Engineer: The target is the putative glutaredoxin-like protein NrdH from Mycoplasmatota.
Target sequence: MSVIMITKDNCPQCNKLKMFLKLALNNKYEKDILIVNRETNTKEYEELTSKYQVLTLPAMIAGDEVLTKTEPSNVVNFLEKHIGKK
The starting binder is a nanobody; both chains are numbered sequentially from their first residue.
Starting binder: QVQLVESGGGSVQAGGSLRLSCAASGNISSIFSMGWFRQAPGKEREGVAALRTTTGLTYYADSVKGRFTVSLDNAKNTVYLQMNSLKPEDTALYYCAAGRGLPGSSEITAGEFNYWGQGTQVTVSA

Here is the predicted structure of the unmutated complex.
Amino acid sequence: MSVIMITKDNCPQCNKLKMFLKLALNNKYEKDILIVNRETNTKEYEELTSKYQVLTLPAMIAGDEVLTKTEPSNVVNFLEKHIGKK
Amino acid sequence: QVQLVESGGGSVQAGGSLRLSCAASGNISSIFSMGWFRQAPGKEREGVAALRTTTGLTYYADSVKGRFTVSLDNAKNTVYLQMNSLKPEDTALYYCAAGRGLPGSSEITAGEFNYWGQGTQVTVSA
């Protein structure tokens, strides 16, 4: 299952999550994650944040589930659940 | 590698209905959109309908809004195109496509779709 990560520019926690995915996870999920950024994909960003009632960034979405507490262990569990172990 | 297999094409008179199916198999976890394109003889391939597989958000070309409905059965990894009120102008080879598609635009463009089916013919007679 695909995962959408919702971000915006000038967002330190978004940058922290991106660095975790790149460095700690060795980019192994790169092709499984689609980033929807508020500034580059404004319409889809607004549709997604309204539908899933996303109040804090970053967030990750898969199916009907939303992850808003994006600490490393929560992110790994979310990715393993929806994508699989790598 | 993702494989897409279309079915459901055929001939119908104007005003009729058809339902196309596209089953996806393989490494589908990297598929963010699935959709339908069509190409009539001598014309450019055009986007018809698409959806975001993660969220179910749908997108339609203006020429088919209100007549066509795209939907997804996640359990079967199958996208459908319900085509109602068909017109002779809908006659084309219909392709299923899958990939990252729709980068925040309402337009359905081919460049973001990495995987394509072989096509299924839809013919609408007057």
């Amino acid at each position: 299952m695909s995962v959408i990560m919702i971000t915006k520019d000038n967002c330190p926690q978004c940058n922290k999550l991106k660095m975790f995915l790149k460095l700690a996870l060795n980019n192994k999920y790169e092709k499984d994650i689609l980033i929807v950024n508020r500034e580059t994909n404004t319409k889809e960003y607004e549709e997604l944040t309204s539908k899933y009632q996303v109040l804090t960034l970053p967030a990750m979405i898969a199916g009907d589930e939303v992850l808003t507490k994006t600490e490393p262990s929560n992110v790994v569990n979310f990715l393993e659940k929806h994508i699989g172990k790598k | 590698q993702v494989q897409l297999v279309e079915s459901g094409g055929g001939s119908v008179q104007a005003g009729g209905s058809l339902r196309l199916s596209c089953a996806a198999s393989g490494n589908i976890s990297s598929i963010f959109s699935m959709g339908w394109f069509r190409q009539a003889p001598g014309k450019e391939r055009e986007g018809v309908a698409a959806l975001r597989t993660t969220t179910g958000l749908t997108y339609y070309a203006d020429s088919v809004k209100g007549r066509f409905t795209v939907s997804l059965d996640n359990a079967k990894n199958t996208v459908y195109l319900q085509m109602n009120s068909l017109k002779p102008e809908d006659t084309a080879l219909y392709y299923c496509a899958a990939g990252r598609g729709l980068p925040g635009s309402s337009e359905i463009t081919a460049g973001e779709f990495n995987y394509w089916g072989q096509g299924t013919q839809v013919t609408v007679s007057a």

Analyst: Nobody has measured binding here: the structures and the effects of the edits alike are output from a structure prediction model.

Engineer: The first round is R52I/L57I/P103Y. What do the old residues touch?

Analyst: In CDR2, the binder's Arg52 packs against the target's Leu34 and Glu44 and forms a salt bridge with Glu44, while Leu57 rests on Glu47 and Leu48. Pro103, in CDR3, only grazes Thr40 and Asn41.

Engineer: And with all three changed?

Analyst: The variant is a poorer predicted binder, so the starting design remains the current lead. The model gives no placement reliable enough to read new contacts from. Isoleucine cannot form the salt bridge and offers only a small side chain in its place, which may contribute, but three edits together cannot be separated.

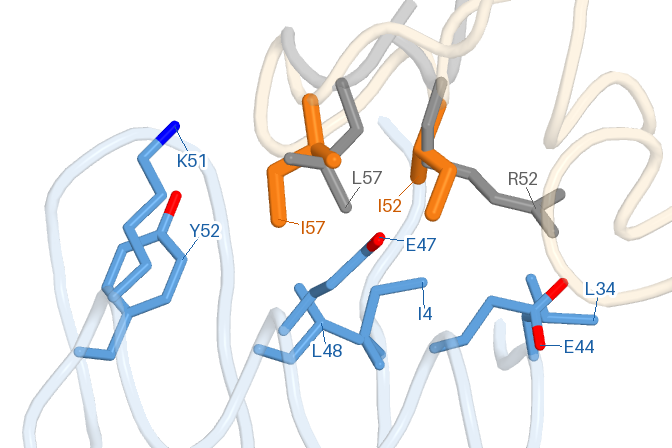
R52I and L57I in close-up, with the old side chains in gray, the new ones in orange and the target's residues, including Glu44, Glu47 and Leu48, in blue. Throughout, dashed lines are the polar contacts of just the one model drawn; some don't hold up in repeat predictions, and the text doesn't count them.

Engineer: Next is Y59R alone. Tyr59 sits late in CDR2, with slight contact to the target's Glu44 and Glu47. Does a positive charge near two acids pay off?

Analyst: By the model, no: the edit is predicted to be harmful, and the lead stays. Arg59 has no dependable pose. The old contacts are too slight to explain the drop, though arginine does give up tyrosine's aromatic ring.

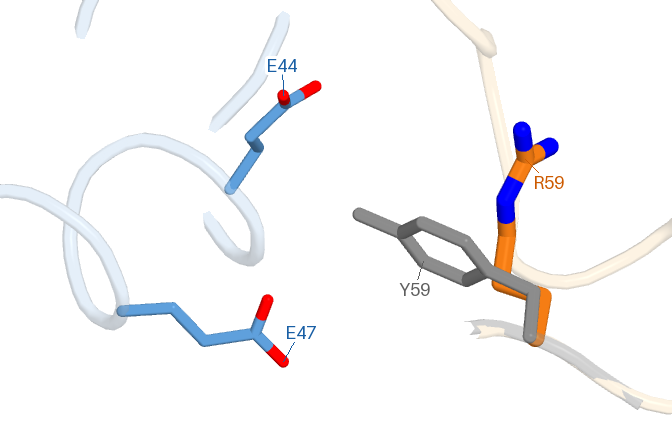
Y59R near the target's Glu44 and Glu47, with the variant laid onto the earlier design's pose.

Engineer: Now R52F/T54P/G104Q. Arg52 still has its salt bridge to Glu44, Thr54 in CDR2 packs on the target's Ile4, and Gly104 in CDR3 lightly touches Asn41.

Analyst: This combination is predicted to be very helpful, a large gain, and it becomes the current lead. The whole pose shifts. Phe52 now lies against Glu44 and Leu48, and Pro54 keeps Ile4 while its backbone hydrogen-bonds to Lys51. Gln104 finds no steady partner.

Engineer: Does anything else move?

Analyst: The binder's Phe32 reaches Ile4 but leaves Asp32 and Ile33, Thr55 gains Glu47, and Leu57 gains Lys43. Ser29 loses its backbone hydrogen bond to Ser2. A nonpolar ring at 52 probably suits Leu48, but the credit belongs to the set.

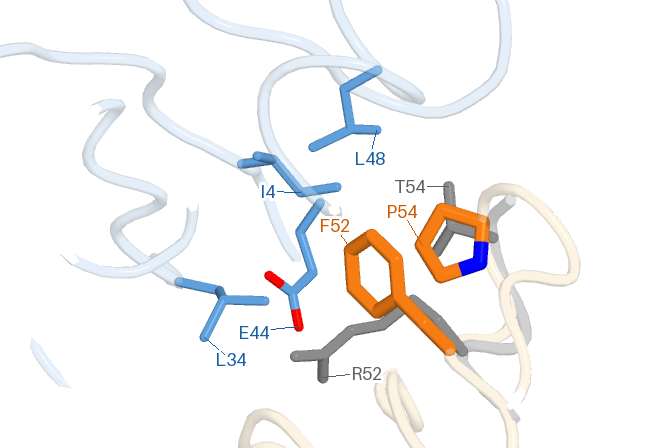
R52F and T54P beside the target's Ile4, Leu34, Glu44 and Leu48, with the old binder laid onto the new pose.

Engineer: Starting from that lead, the next round is F52L/L57F/Y59N. What is at stake?

Analyst: Phe52 packs on Glu44 and Leu48, Leu57 covers Lys43, Glu44 and Glu47, and Tyr59 now hydrogen-bonds to Glu44. With all three replaced, the design is much less likely to bind, by the model, and is not carried forward. No trustworthy pose emerges. Asparagine is polar but much smaller than tyrosine, so it may not replace that contact; the round cannot say how much each edit costs.

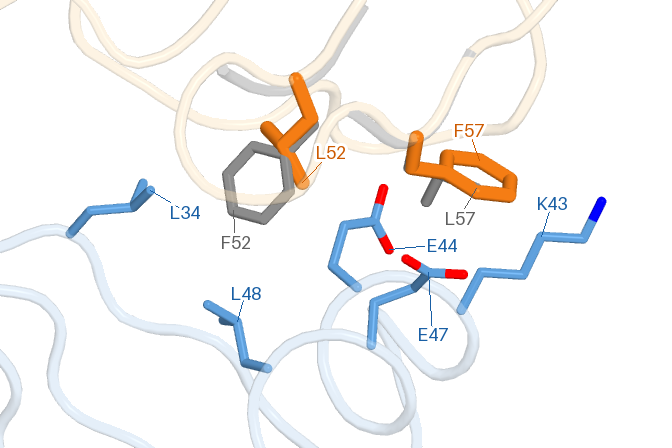
F52L and L57F near the target's Lys43, Glu44, Glu47 and Leu48, with the variant laid onto the earlier design's pose.

Engineer: F52Y/Y59F looks gentler: a hydroxyl is added at 52, against Glu44 and Leu48, and one is removed at 59, where Tyr59 bonds to Glu44. Both rings remain.

Analyst: Even so, it is a far poorer predicted binder, and the lead is unchanged. The model cannot place the pair with confidence. Phenylalanine has no hydroxyl to keep the hydrogen bond to Glu44, a plausible part of the loss, but the edit at 52 is mixed in.

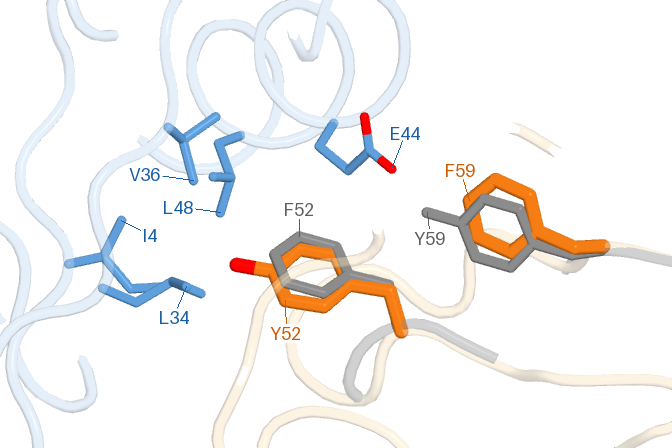
F52Y and Y59F near the target's Leu34, Glu44 and Leu48, with the variant laid onto the earlier design's pose.

Engineer: F32G is a single edit in CDR1. What does Phe32 do in the lead?

Analyst: It packs on the target's Ser2, Ile4 and Leu34. Replacing it with glycine is predicted to be severely harmful, so Phe32 stays. The interface is no longer confidently placed. Glycine has no side chain to cover Ile4 and Leu34, and that lost nonpolar contact is the likely reason.

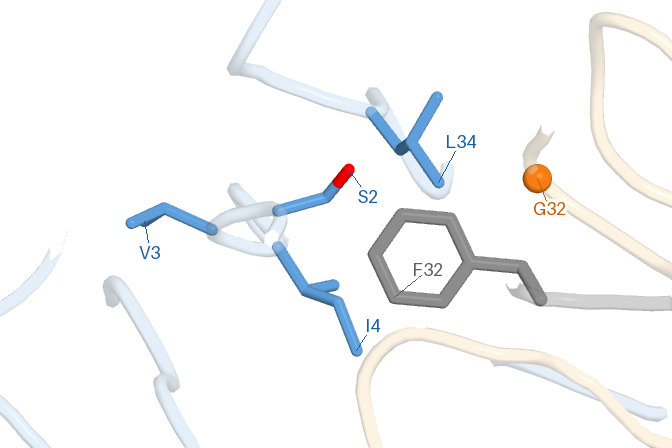
F32G beside the target's Ser2, Val3, Ile4 and Leu34.

Engineer: Y59R returns, this time on a lead where Tyr59 hydrogen-bonds to Glu44. Is the answer different?

Analyst: Only in size: the predicted harm is now large, and the edit is dropped. Arg59 makes no steady contact with the target, and the binder's Arg100, in CDR3, loses its side-chain hydrogen bond to the backbone of Lys31. Opposite charge alone apparently does not replace what tyrosine provides here.

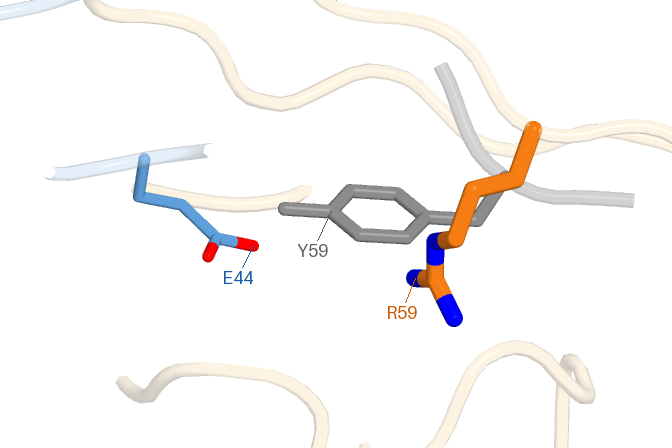
Y59R beside the target's Glu44.

Engineer: Next, P54L. Pro54 packs on Ile4, and its backbone bonds to Lys51. Leucine is also nonpolar, and larger.

Analyst: The variant is nonetheless much less likely to bind, by the model, and the lead stands. Leu54 keeps both contacts and adds Leu48, while Arg100 again loses its bond to Lys31's backbone. The local contacts do not explain so large a drop. Proline's stiffer backbone may matter, but that is only an inference.

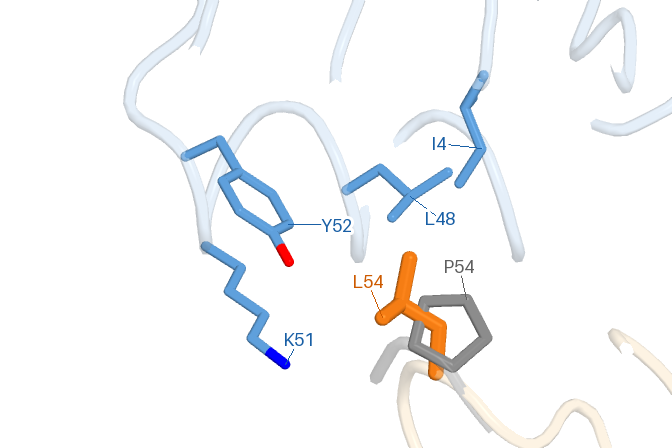
P54L beside the target's Ile4, Leu48, Lys51 and Tyr52.

Engineer: F32Y/F52I/Y59N changes three contact residues: Phe32 over Ser2, Ile4 and Leu34, Phe52 on Glu44 and Leu48, and Tyr59 bonded to Glu44.

Analyst: Together they make a far poorer predicted binder, and none is kept. No reliable pose is left to inspect. Tyrosine would bring a polar hydroxyl towards a largely nonpolar patch, which may hurt, but this round does not isolate it.

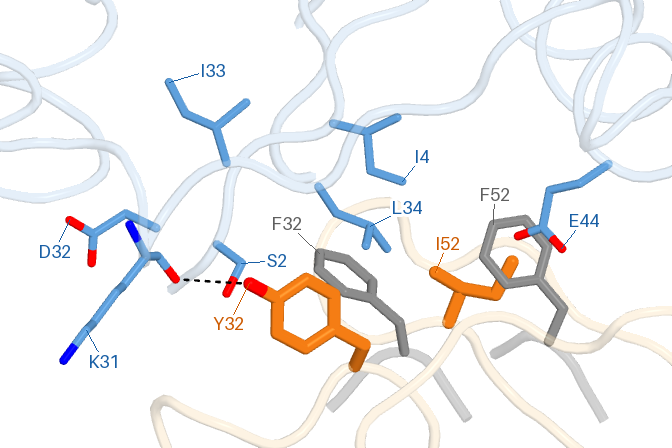
F32Y and F52I near the target's Ser2, Ile4, Leu34 and Glu44.

Engineer: Then P54V/L57K/G101I. Pro54 and Leu57 have the contacts already described, and Gly101 in CDR3 just brushes Leu34.

Analyst: The set is predicted to be strongly harmful, leaving the lead as it was. The new side chains cannot be placed confidently. Lysine at 57 would sit near Glu44 and Glu47 but also near Lys43, so charge gives no clear verdict, and the contacts do not show which edit matters most.

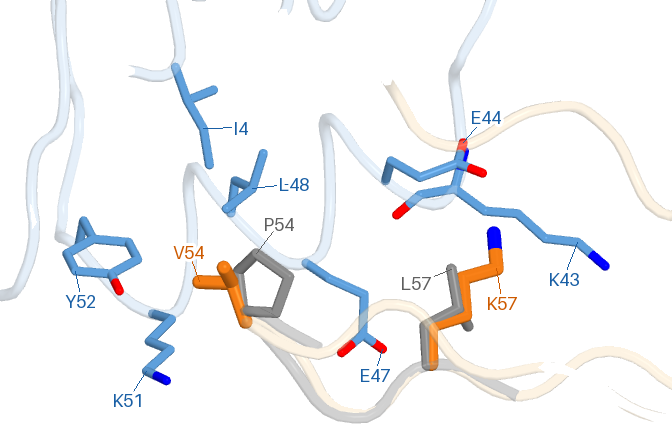
P54V and L57K near the target's Ile4, Lys43, Glu44, Glu47 and Lys51, with the variant laid onto the earlier design's pose.

Engineer: F52L now stands alone. Phe52 rests on Glu44 and Leu48; would another nonpolar side chain do?

Analyst: Not according to the model, which rates the variant far less likely to bind. Phe52 remains in the lead. The new pose is too uncertain to read. Leucine is nonpolar but lacks the broad aromatic ring, so the ring itself probably matters here.

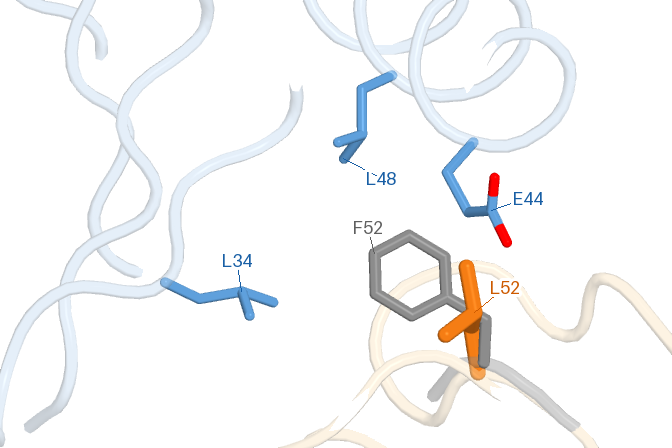
F52L near the target's Leu34, Glu44 and Leu48, with the variant laid onto the earlier design's pose.

Engineer: S29G/F32L works on CDR1. Ser29 has slight contact with Met1 and Ser2, and Phe32 packs on Ser2, Ile4 and Leu34.

Analyst: This pair is a better predicted binder, a plain gain, and becomes the current lead. Gly29 forms a backbone-to-backbone hydrogen bond with Ser2, and Ser30's backbone gains one to Ser2 as well. Leu32 keeps all three of Phe32's contacts. Leucine seems nonpolar and large enough for that patch, though the gain cannot be divided between the two edits.

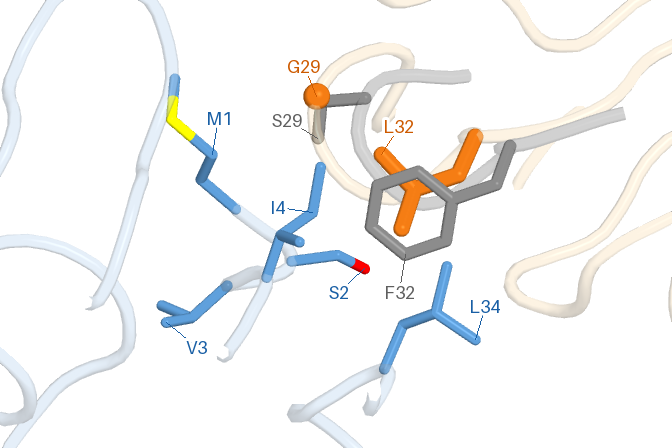
S29G and F32L beside the target's Met1, Ser2, Ile4 and Leu34.

Engineer: What about G29W/L102F? Gly29 has that new bond to Ser2, and Leu102 in CDR3 packs on Leu34, Asn41 and Glu44.

Analyst: It is predicted to be very harmful, and both edits are discarded. Trp29 loses the backbone bond and merely skims Met1 and Ser2. Phe102 keeps its contacts and adds Val36, so extra contact there does not rescue the design. Tryptophan's bulk may disturb the close approach at 29, but the two effects are not separated.

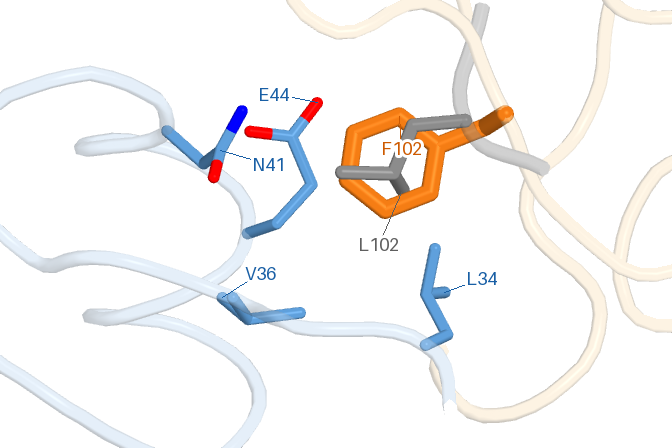
L102F beside the target's Leu34, Val36, Asn41 and Glu44.

Engineer: T55V is a single edit in CDR2, where Thr55 packs on Glu47 and Leu48.

Analyst: The design is more likely to bind, by the model, and valine is carried forward into a new current lead. Val55 keeps both contacts and adds Lys51. Valine is close to threonine in size but lacks its hydroxyl, so a less polar surface beside Leu48 may explain the gain.

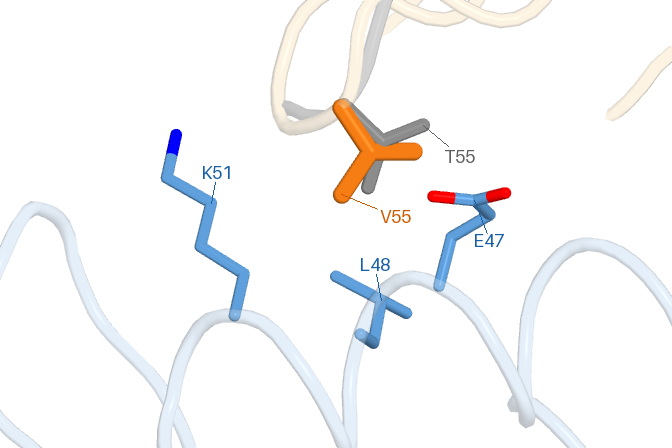
T55V beside the target's Glu47, Leu48 and Lys51.

Engineer: Does a much larger side chain go further? V55W/G101T replaces Val55, on Glu47, Leu48 and Lys51, and Gly101, which barely reaches Leu34.

Analyst: The pair is a far poorer predicted binder, so Val55 and Gly101 stay. The model finds no convincing arrangement. Tryptophan may be too bulky for the space valine fills, but threonine at 101 could share the blame.

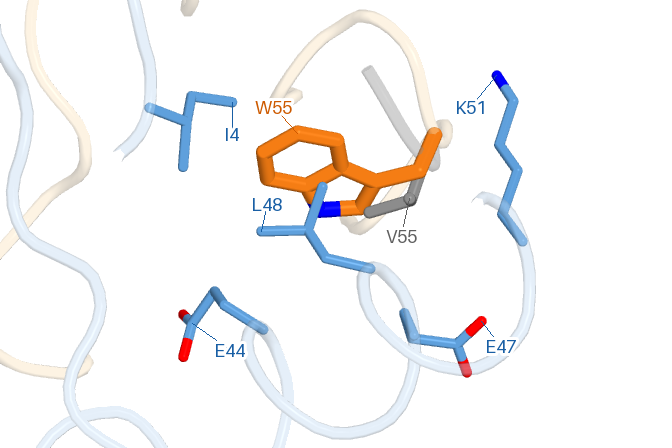
V55W near the target's Glu44, Glu47, Leu48 and Lys51, with the variant laid onto the earlier design's pose.

Engineer: And L32I/L57E? Leu32 covers Ser2, Ile4 and Leu34; Leu57 lies along Lys43, Glu44 and Glu47.

Analyst: Predicted to be severely harmful, so neither is adopted. The pose is again unreliable. Glutamate at 57 would put negative charge near Glu44 and Glu47, a likely source of repulsion, but the change at 32 came with it.

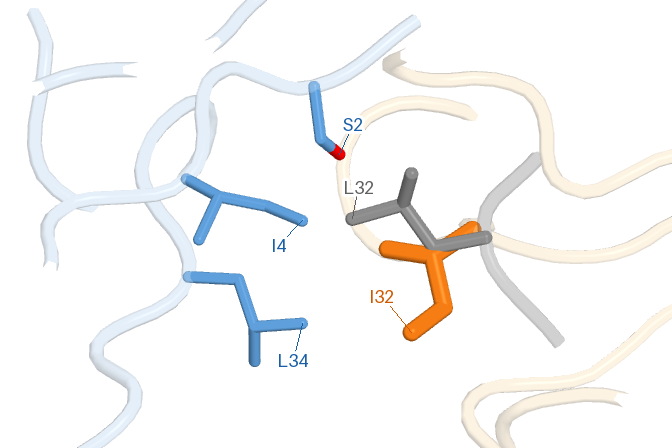
L32I beside the target's Ser2, Ile4 and Leu34.

Engineer: Which design is best overall?

Analyst: The one carrying S29G/F32L/R52F/T54P/T55V/G104Q, predicted to be a far better binder than the start.
Final binder: QVQLVESGGGSVQAGGSLRLSCAASGNIGSILSMGWFRQAPGKEREGVAALFTPVGLTYYADSVKGRFTVSLDNAKNTVYLQMNSLKPEDTALYYCAAGRGLPQSSEITAGEFNYWGQGTQVTVSA

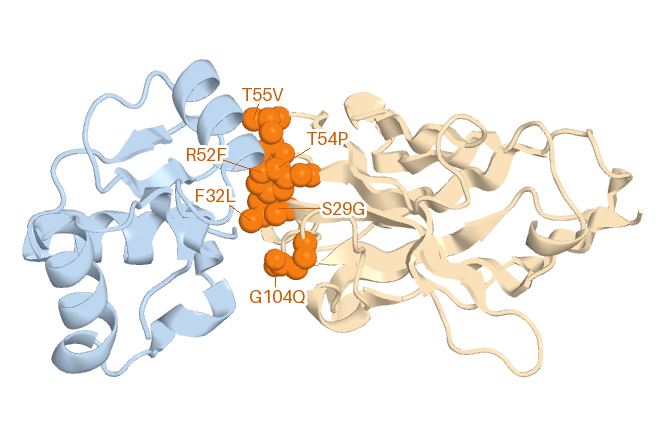
The whole final complex, with the target in pale blue, the binder in pale orange and the side chains that differ from the start as orange spheres.

Engineer: So what does this target want from a binder?

Analyst: The predictions favor a mostly nonpolar CDR2 surface along the helix residues Glu44, Glu47, Leu48 and Lys51. Position 52 wants phenylalanine: leucine fails alone, and isoleucine and tyrosine fail in combinations. Position 54 favors proline over leucine, with valine doubtful because it was tested only in a set. At 55, a small nonpolar valine improves on threonine, while tryptophan looks too large. Leucine is the safe choice at 57, since every replacement came in a losing combination.

Engineer: And the polar contacts and the other loops?

Analyst: Keep Tyr59 for its hydrogen bond to Glu44; arginine is predicted to be harmful there both times it is tried alone. In CDR1, position 32 needs a sizeable nonpolar side chain over Ile4 and Leu34. Leucine serves well, and glycine fails. Glycine at 29 goes with a backbone bond to Ser2, and tryptophan there is best avoided, though neither was tested alone. In CDR3, Arg100 bonds to Lys31's backbone and Leu102 packs on Leu34, Asn41 and Glu44. Both are worth keeping, though Arg100 was never varied and Leu102 only alongside another edit. Above all, the predictions warn against judging an edit by contact count or charge alone: P54L gains a contact and Y59R faces an acid, yet both lose.